Client: What surface of the target does this binder cover?

Consultant: It covers a patch of strands and loops, rich in tyrosine and phenylalanine, on the Fibrobacter succinogenes major paralogous domain-containing protein from a Bacteroidota bacterium. Every structure and binding effect we discuss is computed, not measured.

Client: Here is the target sequence: MRYILLFLGLWLQSMVVFCQYKTVVIGGKVWMAENLNRDIPGSYVYNGQASLAQKYGRLYTWEAARNACPTGWHLPTVSEWDELIAALGNENVAGKQLKASGTSGFNALYAGYTNGQTFFFLESMGGFWSATEYDNAHAWYYFFTTKNDAFTKTYFNKNYAFSVRCVKN

And here is the starting minibinder, 77 residues long: MIKTEEGLKRALAELASEDPEAGEFISKREVRRSDDGIWLLYDPATKISLSLDPDDSGGVPFAQFVALYVEQYAKKQ

Co-folded model of the target and the binder:
Amino acid sequence: MRYILLFLGLWLQSMVVFCQYKTVVIGGKVWMAENLNRDIPGSYVYNGQASLAQKYGRLYTWEAARNACPTGWHLPTVSEWDELIAALGNENVAGKQLKASGTSGFNALYAGYTNGQTFFFLESMGGFWSATEYDNAHAWYYFFTTKNDAFTKTYFNKNYAFSVRCVKN
Amino acid sequence: MIKTEEGLKRALAELASEDPEAGEFISKREVRRSDDGIWLLYDPATKISLSLDPDDSGGVPFAQFVALYVEQYAKKQ
């Protein structure tokens, strides 16, 4: 009886860990292999359609993204994203490898983005926030599109919502 | 940022010359300016306006921003 309870406890712990997030190792770090889907203030489901959240996760404003990653994980910095890019080649080709059609296992999906009112470019563009601020109104994020193989950064309005991928501490 | 109608039309014409699908998409639409001063790409057949405001671009270069619209409309066909 004592060993059965310990076994069930270990099984429940293992099941929770395996069921919570898909992961992949790239460049010596553990990355989430799916978009974050935590429902918190400042997060959005594309067009408000729950089935899209199951596939694409949620979109987060920058302030929401800073607090969205679960314990043991964090929002990647520009430095950490750039290390990922270097592990996959360079910014001109990393997008090919990161996408679900690529071979990295990162499985980046074109989840689009929103300004909180209008949703843009589902299945054509995706983007990931970084933890790195640009200025009071802007933060760095990384984008990819169906139009090329690039994965490059730009800064953009913190009030726009993009996908979040966490990296393990 | 493209600030003039003539500059915008030149950028659109350049895209149309480089990509036949973009050319067809652009040829069906008119450049307009909203009451708020936002440049729009207007389809008189559907009465749909697409924002060309840089604040809606996600920071993506203009040519790629337009190409994303072209792709979205092809998916609706």

How do they meet?

Consultant: A binder loop, Asp55 through Gly58, makes backbone hydrogen bonds to the target's Tyr113, Tyr141 and Tyr160. The binder's third helix lies against target Phe121 and reaches Thr145 and Lys147. We compare each candidate with the parent sequence, meaning the best design so far.

Client: What happens with Asp56 to Gly in the loop, together with Phe65 to Glu in the third helix?

Consultant: This candidate ranks far lower, and the parent stays. In the parent, Asp56 hydrogen bonds to target Tyr160 and rests on Phe120, while binder Phe65 lies against target Phe121. The candidate cannot be placed reliably, so its contacts are unknown. Glycine may loosen the loop, and a charge may suit the aromatic surface poorly, but the effects cannot be separated.

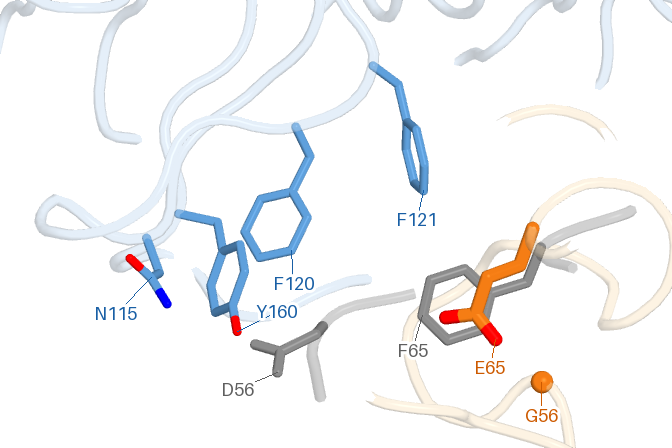
Asp56 to Gly and Phe65 to Glu are overlaid on the parent's pose, with old side chains gray, new ones orange, and target Asn115, Phe120, Phe121 and Tyr160 blue. Dashes in these pictures mark polar contacts in a single prediction; the text goes by what most predictions agree on, which may be fewer bonds.

Client: And Ala11 to Val, in the first helix?

Consultant: It is predicted to be harmless but brings no gain, so it is not kept. Neither residue has a lasting contact with the target. Small shifts appear elsewhere: binder Tyr69 meets target Phe120, for example, and binder Glu71 leaves target Thr146.

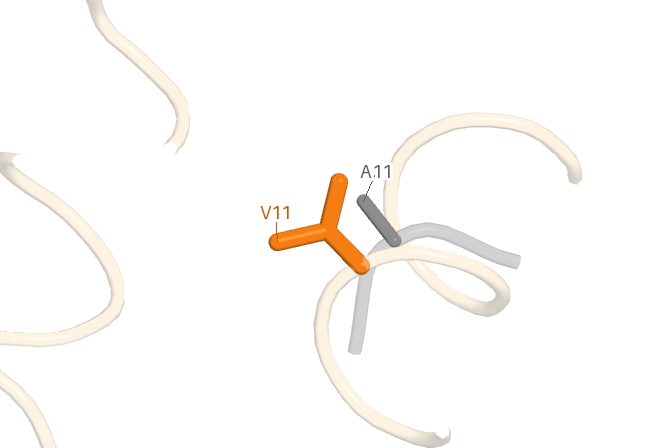
Ala11 to Val is shown with the old binder laid onto the new pose and no target residue near enough to draw.

Client: What about Val60 to Met, in the loop?

Consultant: The modelled interaction gets stronger, and Met60 enters the parent sequence. Valine touches target Met125 and Phe143; methionine keeps both and also reaches Phe121. Its longer, flexible side chain probably fills this hydrophobic area better. Among other shifts, the backbone of binder Gly59 gains a hydrogen bond to target Thr154.

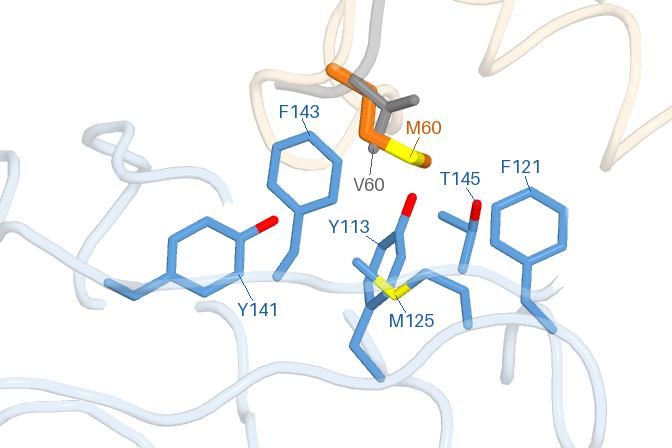
Val60 to Met is shown among target Tyr113, Phe121, Met125, Tyr141, Phe143 and Thr145.

Client: How does Glu71 to Tyr fare, on the third helix?

Consultant: It ranks lower and is dropped. Glutamate forms a salt bridge with target Lys147, whereas tyrosine finds no steady partner. Binder Glu18 pairs with that lysine instead, but apparently does not make up for the lost charge at position 71.

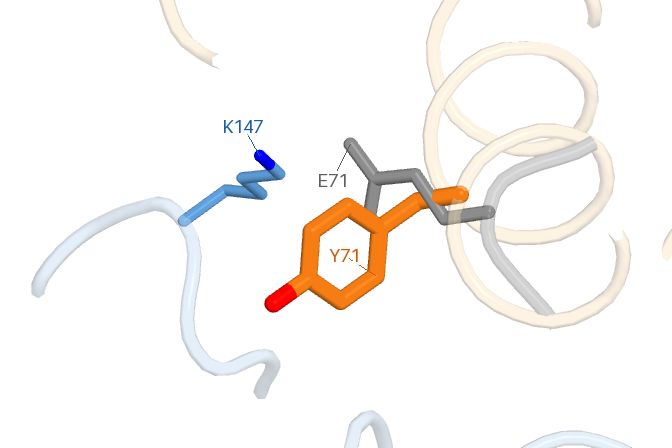
Glu71 to Tyr appears beside target Lys147.

Client: Suppose the loop takes Asp55 to Pro.

Consultant: That is predicted to be harmful, so Asp55 stays. The backbone hydrogen bond to target Tyr160 survives. Elsewhere, binder Tyr69 loses target Phe120 while binder Gln64 gains target Phe143. These contacts do not clearly explain the drop, though proline's ring may restrict the loop unfavorably.

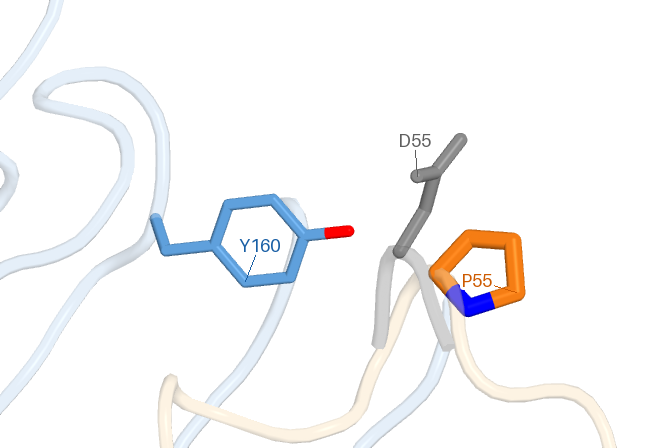
Asp55 to Pro is drawn with target Tyr160.

Client: What does Gly58 to Leu do in that loop?

Consultant: The modelled interaction gets much weaker, and glycine is retained. Its backbone bonds to target Tyr113 and Tyr141. Leucine keeps the Tyr141 bond and touches target Tyr113, Phe121, Met125, Phe156 and Tyr160. However, binder Asp55 loses its bond to target Tyr160, and binder Asp56 its bonds to target Tyr113 and Asn115. Making room for a side chain seems to displace the loop, costing more than the added packing returns.

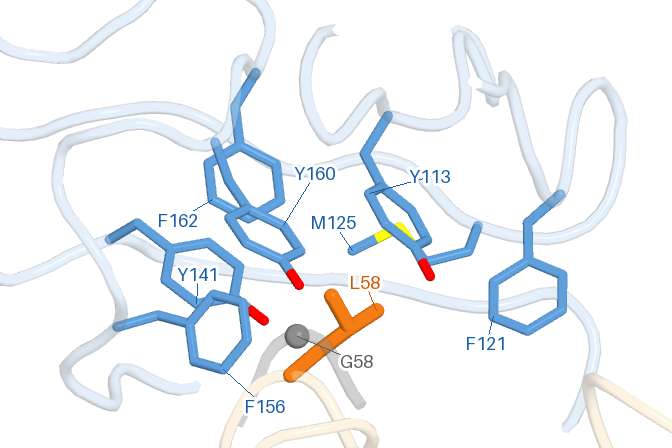
Gly58 to Leu is shown among target Tyr113, Phe121, Met125, Tyr141, Phe156 and Tyr160.

Client: And Ala11 to Val combined with Gln64 to Glu, on the third helix?

Consultant: The pair ranks higher, and both join the parent sequence. Val11 still has no steady target contact, and Glu64 hydrogen bonds to target Thr145 as glutamine does. Binder Leu68 loses its contact with target Met125. Because Val11 alone is neutral in an earlier parent, Glu64 is the likelier cause. Its charge may complement nearby target Lys147, although no new salt bridge appears.

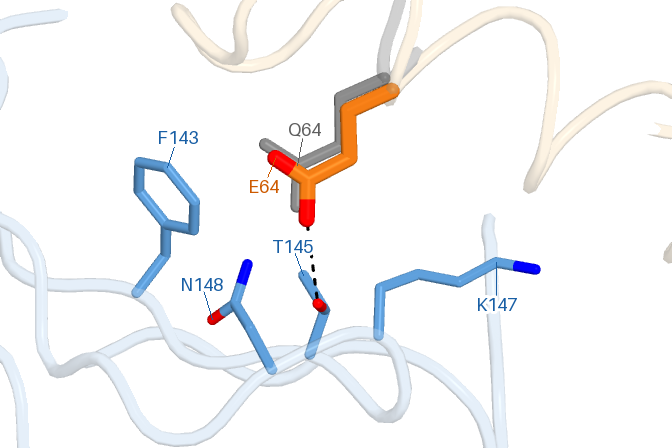
Gln64 to Glu is drawn near target Phe143, Thr145, Lys147 and Asn148.

Client: How about Asp56 to Tyr with Ser57 to Phe, both in the loop?

Consultant: Together they are predicted to be very harmful, and neither is kept. Tyr56 retains the backbone bond to target Tyr113 and the contact with Phe120, but lacks aspartate's hydrogen bonds to Asn115 and Tyr160. Binder Phe57 only grazes target Tyr113, where serine makes a backbone bond. Adjacent rings may crowd the loop, but neither can be blamed individually.

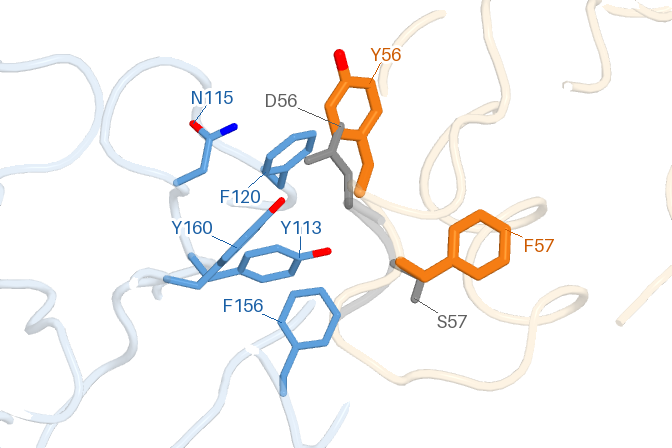
Asp56 to Tyr and Ser57 to Phe appear with target Tyr113, Asn115, Phe120, Phe156 and Tyr160.

Client: What comes of Tyr69 to Leu, on the third helix?

Consultant: This substitution is predicted to be helpful, so the parent now carries Leu69. Both side chains lie against target Phe120 and Phe121, and binder Leu68 loses its contact with target Thr145, so the contacts offer no clear reason. Perhaps the smaller leucine settles more easily against those rings.

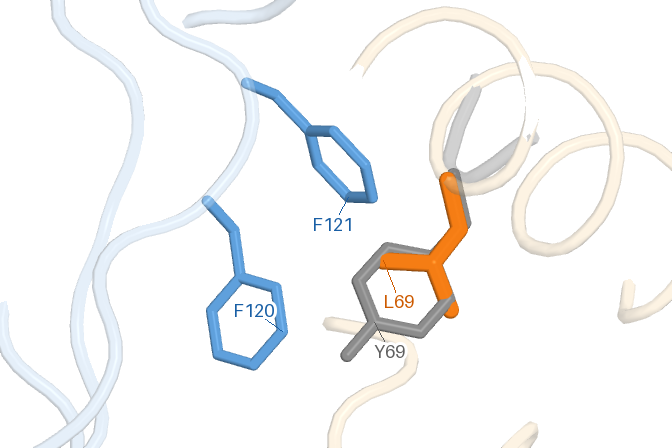
Tyr69 to Leu is shown against target Phe120 and Phe121.

Client: And Gly59 to Thr, in the loop?

Consultant: It ranks far below the parent and is discarded. Glycine only brushes target Tyr141, Phe143, Thr154 and Phe156. Threonine hydrogen bonds to target Thr154 and touches Tyr155, but binder Gly58 loses its backbone bonds to target Tyr113 and Tyr141, and binder Met60 leaves target Phe121. The added side chain probably pushes its neighbors out of position.

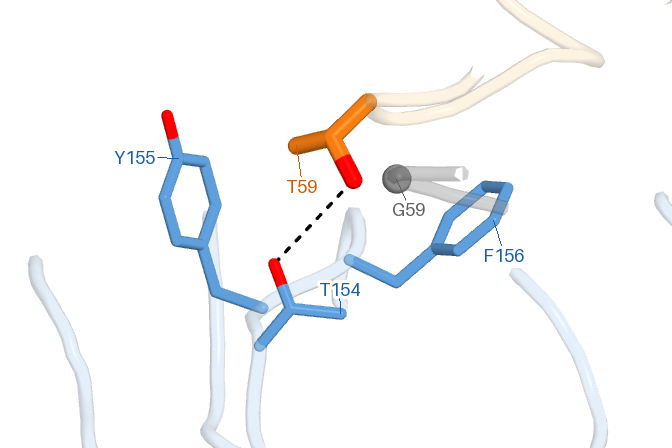
Gly59 to Thr is drawn beside target Thr154, Tyr155 and Phe156.

Client: What about Ala45 to Lys, a loop position earlier in the chain?

Consultant: The ranking is about the same, and the parent keeps alanine. Neither residue engages the target consistently, which probably explains why the added charge matters so little.

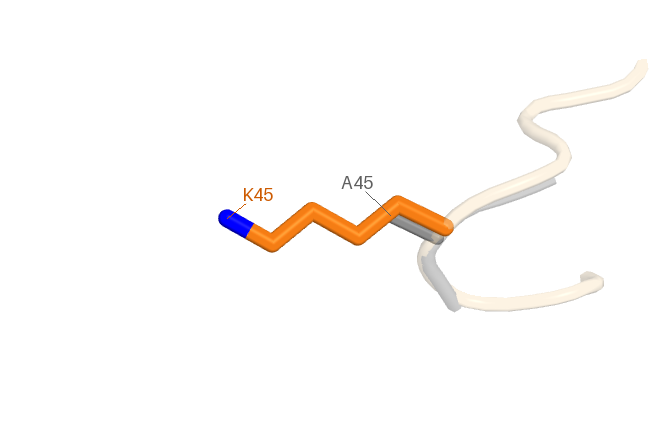
Ala45 to Lys is shown with no target residue close enough to draw.

Client: How does Asp56 to Gln compare?

Consultant: It is predicted to be harmless, though without a gain Asp56 remains. Glutamine keeps the backbone bond to target Tyr113 and the packing against Phe120, while giving up the hydrogen bonds to Asn115 and Tyr160. That suggests those side-chain bonds, and the negative charge, are dispensable here.

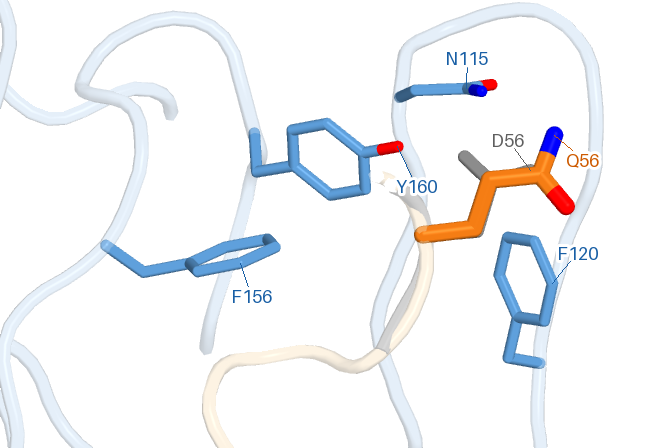
Asp56 to Gln appears with target Asn115, Phe120, Phe156 and Tyr160.

Client: And Gly58 to Phe?

Consultant: That candidate ranks far lower and is set aside. It has no dependable pose, so the fate of glycine's backbone bonds to target Tyr113 and Tyr141 is unknown. Taken with the leucine result, it suggests that the seated loop has no room for bulk here.

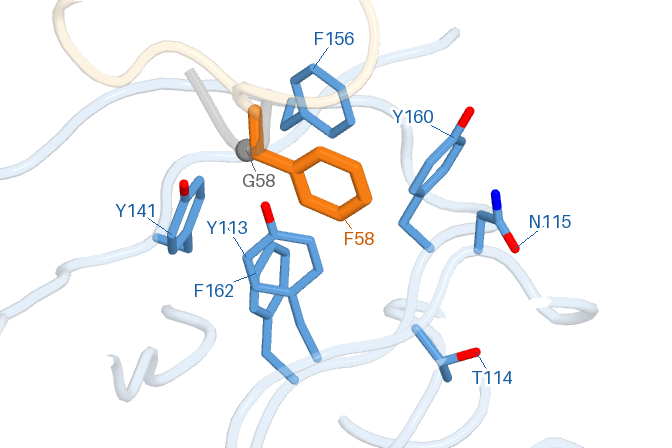
Gly58 to Phe is drawn among target Tyr113, Asn115, Tyr141, Phe156, Tyr160 and Phe162.

Client: What happens with Asp56 to His plus Gly59 to Tyr?

Consultant: The modelled interaction becomes much weaker, and the parent stands. No trustworthy placement emerges to compare with aspartate's hydrogen bonds or glycine's light contacts. Crowding at position 59 would fit the threonine result, but histidine may contribute too.

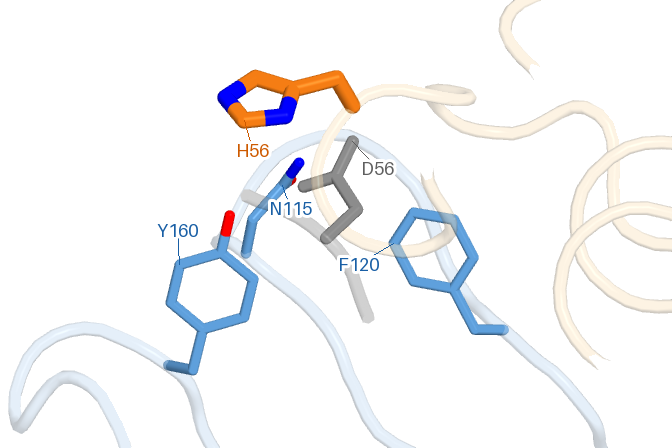
Asp56 to His is overlaid on the parent's pose beside target Asn115, Phe120 and Tyr160.

Client: On the third helix, what about Phe65 to Met with Leu69 to Tyr?

Consultant: This pair ranks lower, so neither carries forward. Met65 touches target Phe121 as phenylalanine does, while Tyr69 keeps target Phe121 but loses Phe120. Binder Gln72 also loses its hydrogen bond to the Phe121 backbone. Gains elsewhere, including a bond from binder Glu64 to target Asn148, apparently do not compensate. Undoing the favorable Leu69 could explain the drop, leaving methionine's own effect unknown.

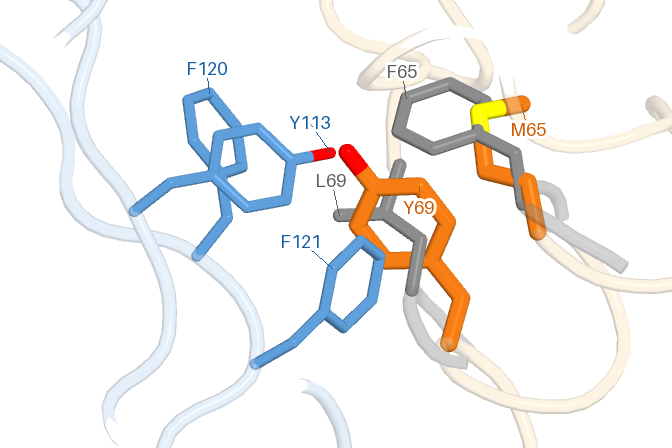
Phe65 to Met and Leu69 to Tyr are shown with target Tyr113, Phe120 and Phe121.

Client: And Gly59 to Asp with Leu69 to Phe?

Consultant: The combination is predicted to be very harmful and is not adopted. Asp59 hydrogen bonds to target Thr154, but binder Gly58 again loses its bonds to target Tyr113 and Tyr141, and binder Met60 loses target Phe121. Binder Phe69 holds target Phe120 but not Phe121. The resemblance to the threonine candidate points toward position 59, without clearing Phe69.

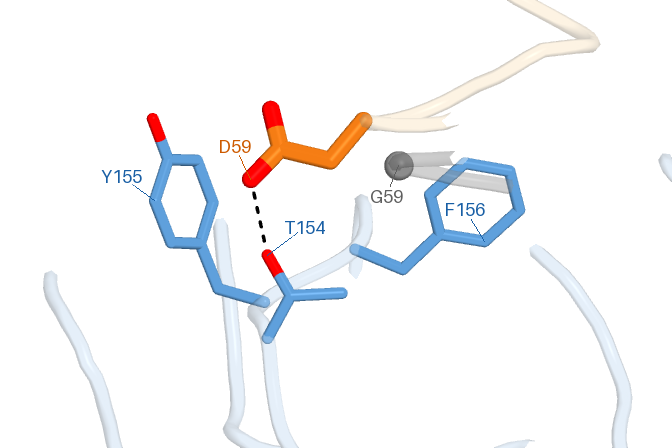
Gly59 to Asp appears beside target Thr154, Tyr155 and Phe156.

Client: Which design comes out best overall?

Consultant: The one carrying Ala11 to Val, Val60 to Met, Gln64 to Glu and Tyr69 to Leu. It ranks far higher than the start, and its interface is predicted with confidence. Its sequence is: MIKTEEGLKRVLAELASEDPEAGEFISKREVRRSDDGIWLLYDPATKISLSLDPDDSGGMPFAEFVALLVEQYAKKQ

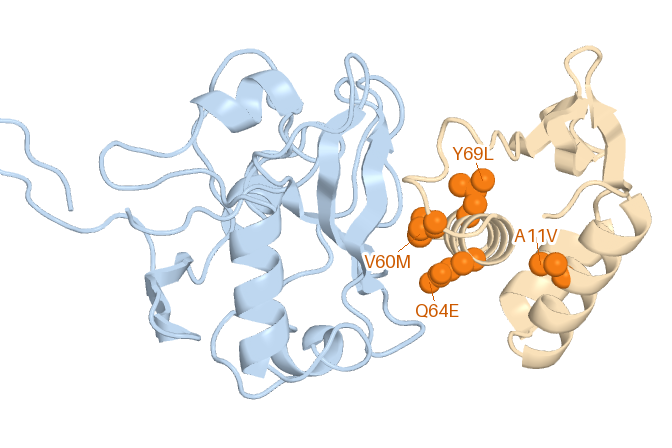
The whole final complex shows the target in pale blue and the binder in pale orange, with side chains that differ from the start as orange spheres.

Client: So what does this target want from a binder?

Consultant: The predictions favor a close-fitting loop at binder positions 55 to 58, whose backbone hydrogen bonds to target Tyr113, Tyr141 and Tyr160. They favor glycine at 58 and 59, aspartate over proline at 55, and either aspartate or glutamine at 56.

They also favor hydrophobic side chains around target Phe121: methionine over valine at binder position 60, and leucine over tyrosine at 69. Binder Phe65, Leu68 and Gln72 complete that cluster, though none is tested alone. Glutamate is preferred at binder positions 64 and 71, facing target Thr145 and Lys147.

The predictions argue against giving up that salt bridge at 71, placing aromatic rings at both 56 and 57, and adding bulk at either loop glycine. Even on such an aromatic surface, extra packing appears to be a poor trade when it costs the loop its backbone hydrogen bonds.